Minibinder design against an Enterobacter cloacae complex ead/Ea22-like family protein

Target sequence: MSSIDKQALREAALEADEALQIMKSDIEANPGHVDSINAFYSLLSPKSVLALLDELEAVQTVSAARLVAIDTTHKMFQRERDRAEKAEKRVAELEVLARGVKQFSEFQICHYGATEDYAKGYIDCQNNYNKVLFAAAGKGE

Starting binder, 64 residues: SMSPEEATQVLTDILRKFAAELREAAEKYRQAKSGKALDQLVERFFQIGRDFVQSLIEFLRANQ

Co-folded model of the target and the binder:
């Protein structure tokens, strides 16, 4: 705790309280407004600002800890987002390779002497399977 | 939010402005020679208090 910083604040609070007491004394000379002024000012205590500072320091200590935790959490979230993006790119790359393997197998079936009818049936099966995989991959992003 | 040093300085400034304005208004009140001048100074006392409270509210809002 900085005693110099708090000393200036304590001095200011005492100065304000003294000014308030002087005002209360001075308005007694013309009492027509004393009750209304005192009712309004009864809610004010310049000395209570010292208690407000103590509460603020406690909150700021907790707030500083929360800011560090927020920054740490943000950095962790950025790392997890980067990992998710790399995983999505890898999934996309594997899907491209899977399409290529399917089409290569389709070409091999046709060139292995299989009849056109057999090759078309096998290709239709693979195409339907790949449509299911594309739908699932799009959902699972 | 403010550092503790900034918060302390802001509160110090609010308190010193309040004290200075109140002392000035109180001195004028003692010296006032007409009911009109006294009525204006009573309104000044209310304004000084309102400004002080408003400054504290703004300080608290800035540090939430």
């Amino acid at each position: 705790m900085s005693s110099i910083d708090k000393q200036a604040l304590r001095e200011a609070a005492l100065e304000a309280d003294e000014a308030l007491q002087i005002m209360k004394s001075d308005i007694e000379a013309n009492p027509g407004h004393v009750d209304s002024i005192n009712a309004f000012y009864s809610l004010l205590s310049p000395k209570s600002v010292l208690a407000l500072l103590d509460e603020l320091e406690a909150v700021q200590t907790v707030s500083a800890a929360r800011l560090v935790a927020i920054d740490t959490t943000h950095k962790m979230f950025q790392r997890e987002r980067d990992r998710a993006e790399k995983a999505e790119k890898r999934v996309a790359e594997l899907e491209v390779l899977a399409r290529g393997v399917k089409q290569f197998s389709e070409f091999q079936i046709c060139h292995y002497g299989a009849t056109e009818d057999y090759a078309k049936g096998y290709i239709d099966c693979q195409n339907n399977y790949n449509k299911v995989l594309f739908a699932a991959a799009g959902k699972g992003e | 939010s403010m550092s503790p040093e900034e918060a302390t300085q802001v509160l110090t400034d609010i308190l010193r402005k309040f004290a200075a304005e109140l002392r000035e208004a109180a001195e004028k009140y003692r010296q006032a020679k007409s009911g009109k001048a006294l009525d204006q100074l009573v309104e000044r006392f209310f304004q000084i208090g309102r400004d002080f409270v408003q400054s504290l509210i703004e300080f608290l809002r800035a540090n939430q």

The site is a largely helical surface with many nonpolar residues, including target L9, A12, A16, A19, M23, I27, I37, F40, Y41 and V49, alongside the acidic E15, E18 and D26. The binder lays two helices across it. The first follows the target from about D5 to N30, and the second runs back past target H33 and Y41 toward L56. All structures and binding effects described here are computed, and none has been measured. Each variant is compared with its parent, the best design up to that point.

1. F to S at position 45 is expected to hurt. In the parent, this second-helix ring lies against target M23, I27 and I37, while its backbone hydrogen-bonds to target Y41. Serine is too small and polar to cover that greasy patch, a likely reason for the loss, although the variant cannot be placed reliably on the target.

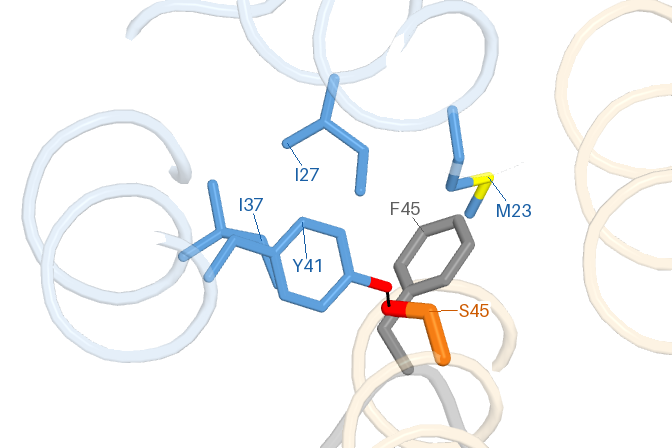
Binder F to S at position 45 near target M23, I27, I37 and Y41, with the old side chain gray, the new one orange and target residues blue, as in all close-ups. In every panel, a dashed line is a polar contact in that particular model; the text follows the consensus of the predictions, so the two can differ.

2. A to L at position 26 is strongly disfavored by the calculation. The alanine, on the first helix, sits against target M23 and D26. Branched leucine may fit poorly between them, but no dependable model of the complex emerges to confirm this. The parent is kept.

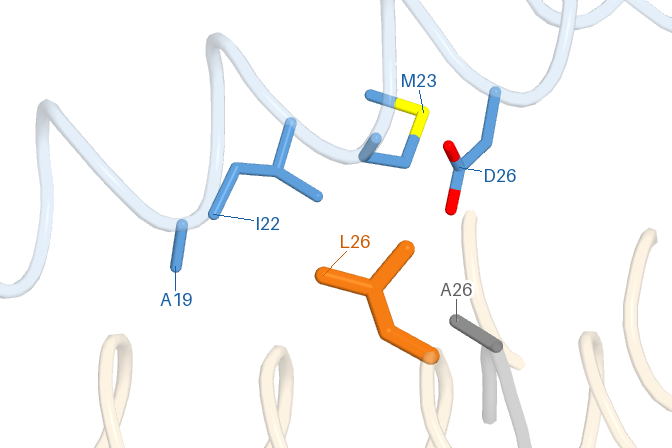
Binder A to L at position 26, with target A19, I22, M23 and D26.

3. A to R at position 26, combined with N to E at position 63, underperforms in silico. Both mutations add charge beside nonpolar side chains: target M23 for the first, and target L56, near the binder's C-terminus, for the second. Arginine could in principle pair with target D26, but the binding mode is uncertain and neither mutation can be blamed alone.

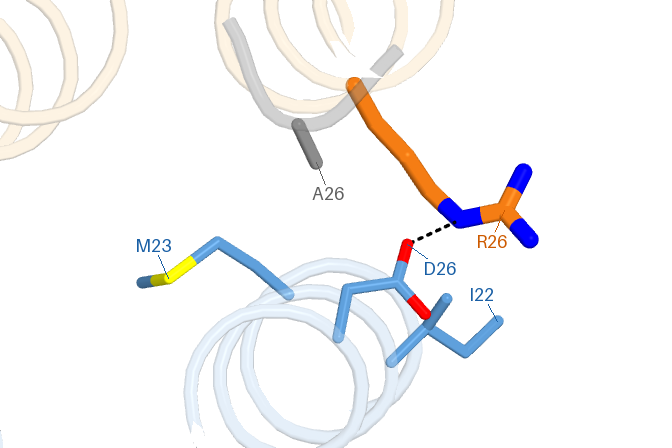
Binder A to R at position 26, with target I22, M23 and D26.

4. T to V at position 8 is expected to enhance affinity. Threonine rests on target D5 and L9, whereas valine only grazes those residues and target L53. The contacts therefore do not explain the gain, though trading a hydroxyl for a methyl may suit the neighboring leucines. This variant becomes the parent.

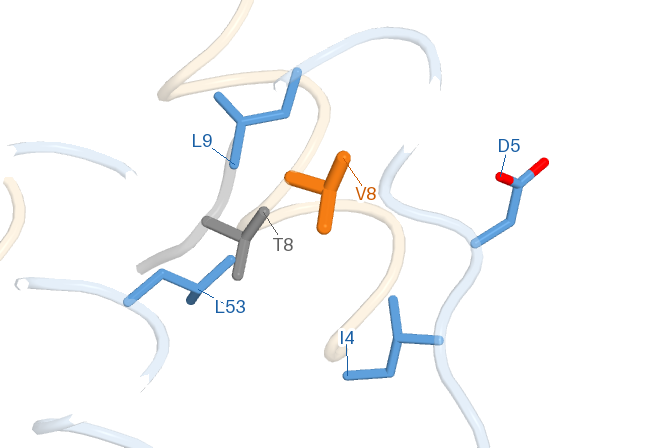
Binder T to V at position 8, with target I4, D5, L9 and L53.

5. A to V at position 19 together with A to W at position 26 is expected to hurt badly. The first alanine meets target A16, and the second meets target M23 and D26. Enlarging both could push the helices apart, but the resulting arrangement is unresolved and the two effects cannot be separated.

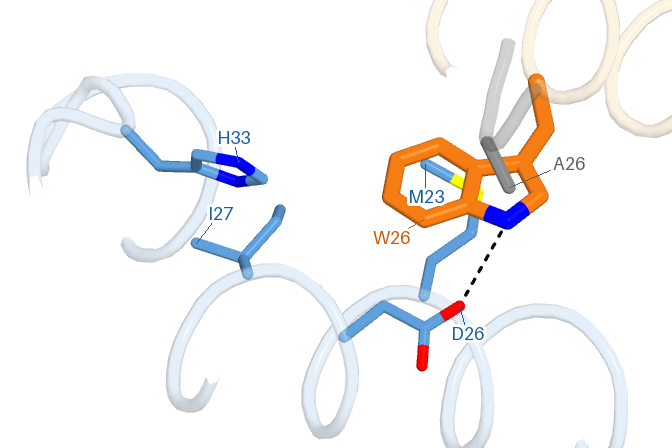
Binder A to W at position 26, with target M23, D26, I27 and H33.

6. L to Q at position 38 outperforms the parent in silico and is carried forward. Leucine leans on target N30, while glutamine just brushes target N30 and H33. A polar amide plausibly suits this polar edge better. Nearby, binder Y29 leaves target N30 and hydrogen-bonds to target H33 instead, and binder T12 picks up target A8, so the benefit may be indirect.

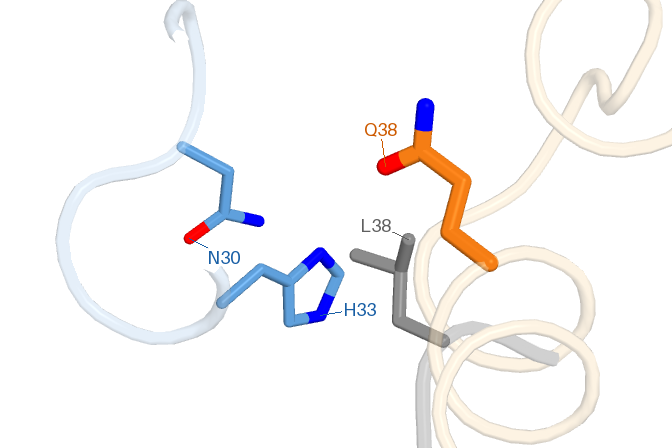
Binder L to Q at position 38, with target N30 and H33.

7. T to N at position 12 is expected to reduce affinity. Threonine sits on target A8, whereas asparagine makes only faint contact with target A8, L9 and A12. Binder L11 and L15 shift toward target L9, the former losing target V49 and L53 and the latter target P46. The more polar side chain may unsettle this hydrophobic cluster.

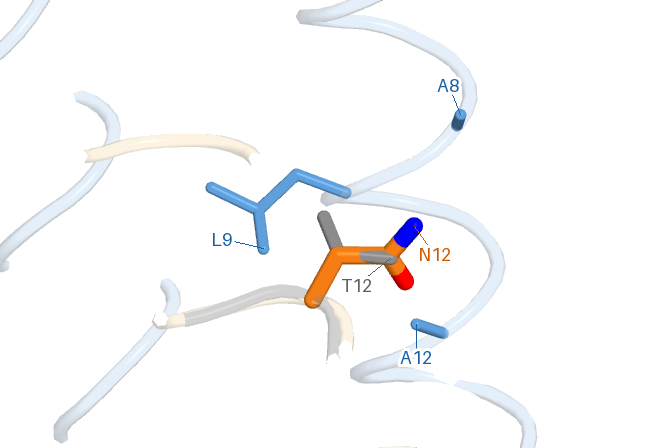
Binder T to N at position 12, with the old binder laid onto the new pose beside target A8, L9 and A12.

8. For A to M at position 19, the calculation is strongly unfavorable. Alanine lies against target E15 and A16, and with methionine there is no trustworthy placement of the binder. The helices probably approach too closely here for a long side chain, a reading also consistent with the valine in variant 5.

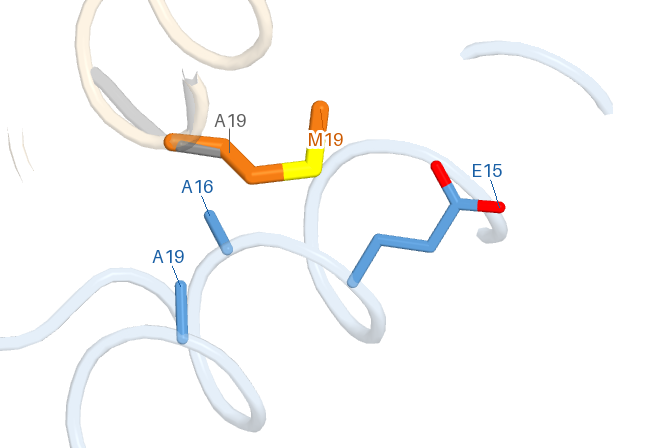
Binder A to M at position 19, with target E15, A16 and A19.

9. G to A at position 49 is expected to reduce affinity sharply. The glycine backbone hydrogen-bonds to target Y41. Alanine usually stabilizes a helix, but its methyl may occupy the space the tyrosine needs to reach that backbone. This remains an inference, since the variant's position on the target is poorly defined.

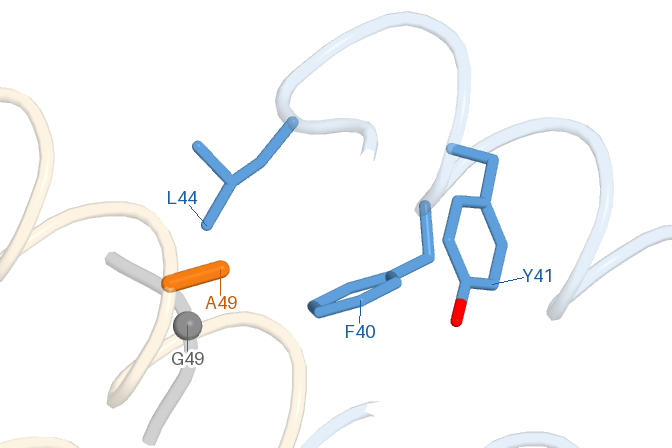
Binder G to A at position 49, with target F40, Y41 and L44.

10. L to F at position 15, paired with F to L at position 46, is expected to help. The ring at 15 keeps the leucine's contacts with target A12, A13, P46 and V49 and also reaches target L9. Leucine at 46 retains target I37 and F40 and exchanges target S36 for Y41, while binder R50 settles against target F40. Either change could improve the nonpolar fit, and both pass into the new parent.

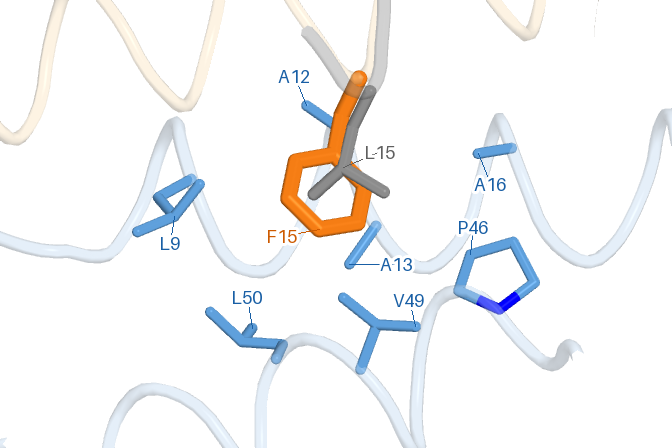
Binder L to F at position 15, with target L9, A12, A13, A16, P46, V49 and L50.

11. A to M at position 26 makes little difference in silico, so the parent stays. Alanine now only skims target I22, M23 and D26. Methionine packs against the first two, but binder Y29 and R30 lose packing against target D26. Size alone thus cannot explain the earlier results at 26. A flexible, uncharged chain may fit more easily, or the changed parent may leave more room.

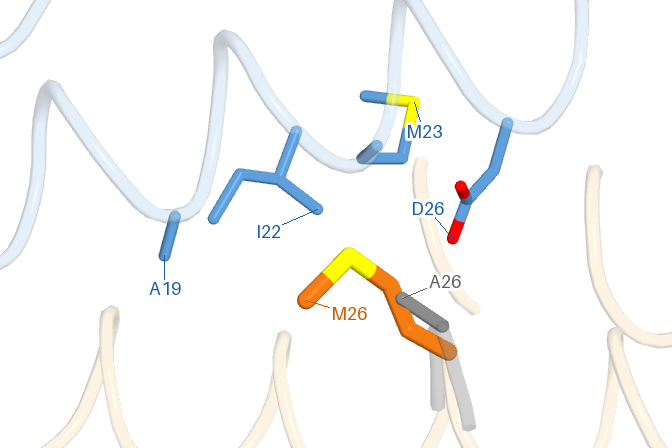
Binder A to M at position 26, with target A19, I22, M23 and D26.

12. With E to R at position 5, predicted affinity is essentially unchanged and the mutation is not kept. The glutamate, close to the like-charged target D5 in the starting design, has no steady partner in this parent. Arginine merely grazes target I4, so the charge reversal appears to gain no useful pairing.

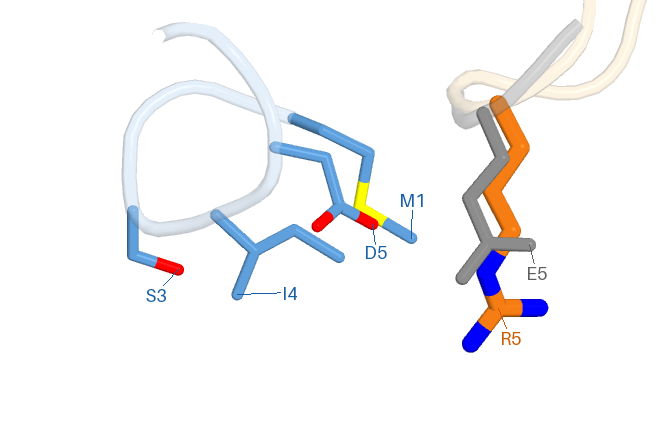
Binder E to R at position 5, with target M1, S3, I4 and D5.

13. E to L at position 5 is neither favored nor disfavored. Leucine reaches target D5, where glutamate makes no lasting contact, but an aspartate offers it little nonpolar surface. Since acidic, basic and nonpolar residues perform alike, this position seems peripheral, and the glutamate stays.

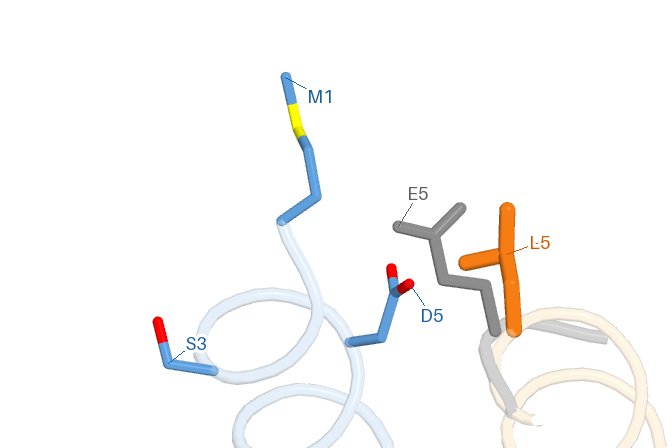
Binder E to L at position 5, with target M1, S3 and D5.

14. L to Y at position 46 underperforms by a wide margin in silico. Tyrosine keeps target I37 and F40, loses target Y41, and gains packing and a hydrogen bond to the backbone at target S36. Phenylalanine packed against the same residues in earlier parents, so the ring alone is an unlikely culprit. The hydroxyl may cost more to bury than its bond returns, though the contacts do not account for so large a drop.

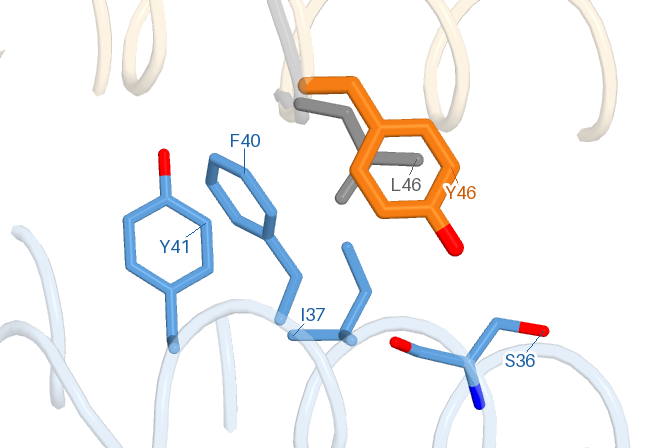
Binder L to Y at position 46, with target S36, I37, F40 and Y41.

15. P to R at position 4, with F back to L at position 15, performs about as well as the parent in silico and is not adopted. Proline touches target I4, while arginine forms salt bridges with target D5 and E57 but also approaches the positive target K6. Leucine at 15 gives up target L9 and keeps the rest of its pocket. The mutations may offset each other, or both may matter little.

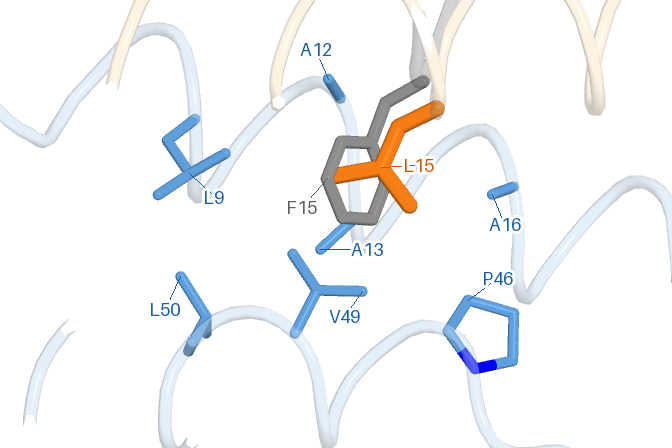
Binder F to L at position 15, with target L9, A12, A13, A16, P46, V49 and L50.

16. R to S at position 23 plus R to V at position 50 is expected to have little effect, and both arginines are retained. Serine loses the salt bridge to target E18 and scarcely reaches target A19, while valine takes over the packing against target F40. The salt bridge looks dispensable, unless the valine compensates for it.

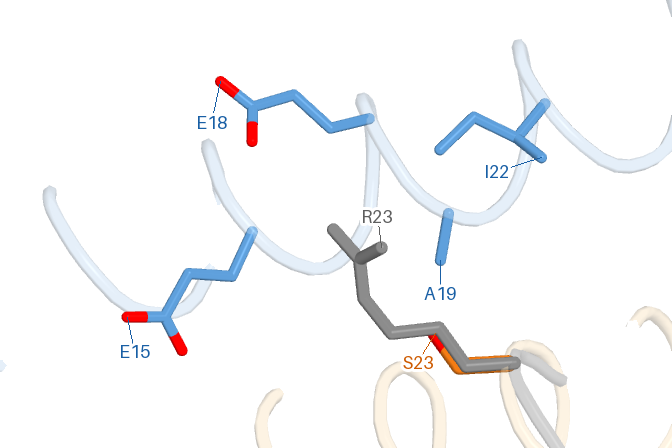
Binder R to S at position 23, with target E15, E18, A19 and I22.

17. R to I at position 30 leaves predicted affinity about level, and the parent stands. Isoleucine preserves the packing against target D26 but cannot form arginine's salt bridge. Ion pairs at an interface edge compete with water, which may explain why this one seems to add so little.

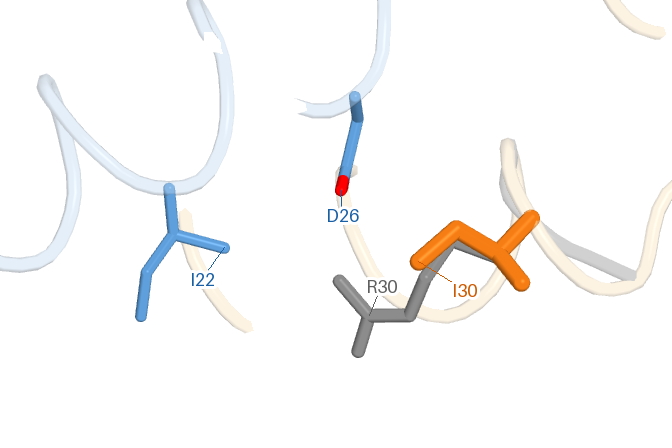
Binder R to I at position 30, with target I22 and D26.

18. The calculation treats L to I at position 22 as roughly neutral. Leucine spans target A19, L20 and M23, whereas isoleucine, which branches closer to the backbone, keeps only target A19. The reduced contact brings no evident penalty, suggesting some latitude in aliphatic shape. Leucine remains in place.

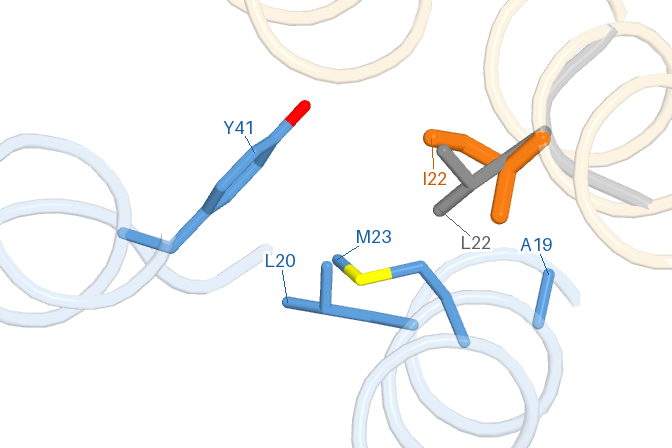
Binder L to I at position 22, with target A19, L20, M23 and Y41.

19. D to T at position 39 is expected neither to help nor to hurt, and is not taken up. Aspartate hydrogen-bonds to target H33, which the shorter threonine hardly reaches. That bond appears to contribute little, perhaps because binder Y29 also engages the histidine.

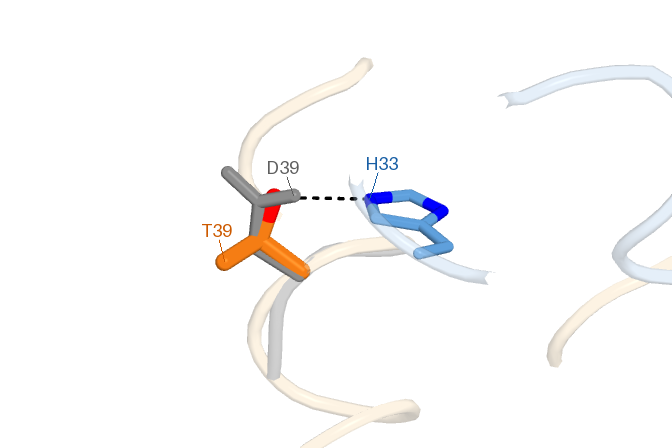
Binder D to T at position 39, with target H33.

The best design overall is variant 10, which carries T to V at position 8, L to Q at position 38, L to F at position 15 and F to L at position 46. It far outperforms the starting binder in silico, and its interface is modelled with confidence.

Final sequence: SMSPEEAVQVLTDIFRKFAAELREAAEKYRQAKSGKAQDQLVERFLQIGRDFVQSLIEFLRANQ

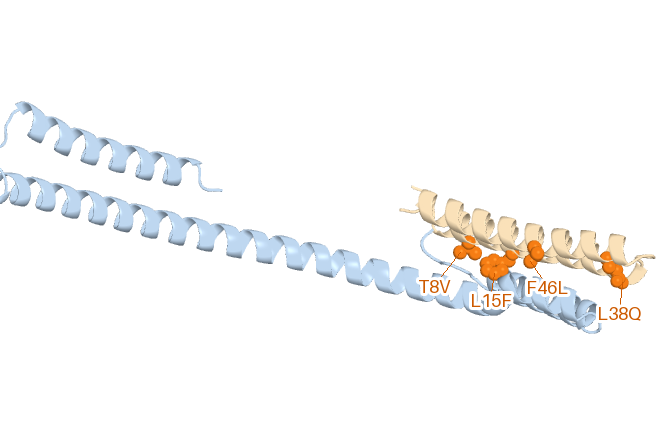
The whole final complex, with the target pale blue, the binder pale orange and the side chains that differ from the start as orange spheres.

Against this target, the predictions favor a close-fitting nonpolar face across both helices. Binder F45 covers target M23, I27 and I37, and a large hydrophobe is preferred to serine there. Binder F15, in the pocket around target L9, A12, A13, P46 and V49, is favored together with L46 against target I37, F40 and Y41. Binder L11, F18, V42, F52 and L56 extend this face, though none is varied here, and position 22 accepts either leucine or isoleucine.

Where the chains come closest, the calculation prefers glycine at binder position 49, beside target Y41, and alanine at 19, against target E15 and A16. Position 26 accepts alanine or, in the final background, methionine. Toward the edges, valine is favored at 8 and polar glutamine at 38. The charged residues at binder positions 5, 23, 30, 39 and 50 appear replaceable, and neither added nor retained salt bridges show a clear predicted benefit.

The predictions argue against added bulk at binder positions 19 and 49, leucine at 26, and the more polar substitutions in nonpolar surroundings: asparagine at 12, serine at 45 and tyrosine at 46. Arginine and tryptophan at 26 are also suspect, although each appears only alongside another mutation.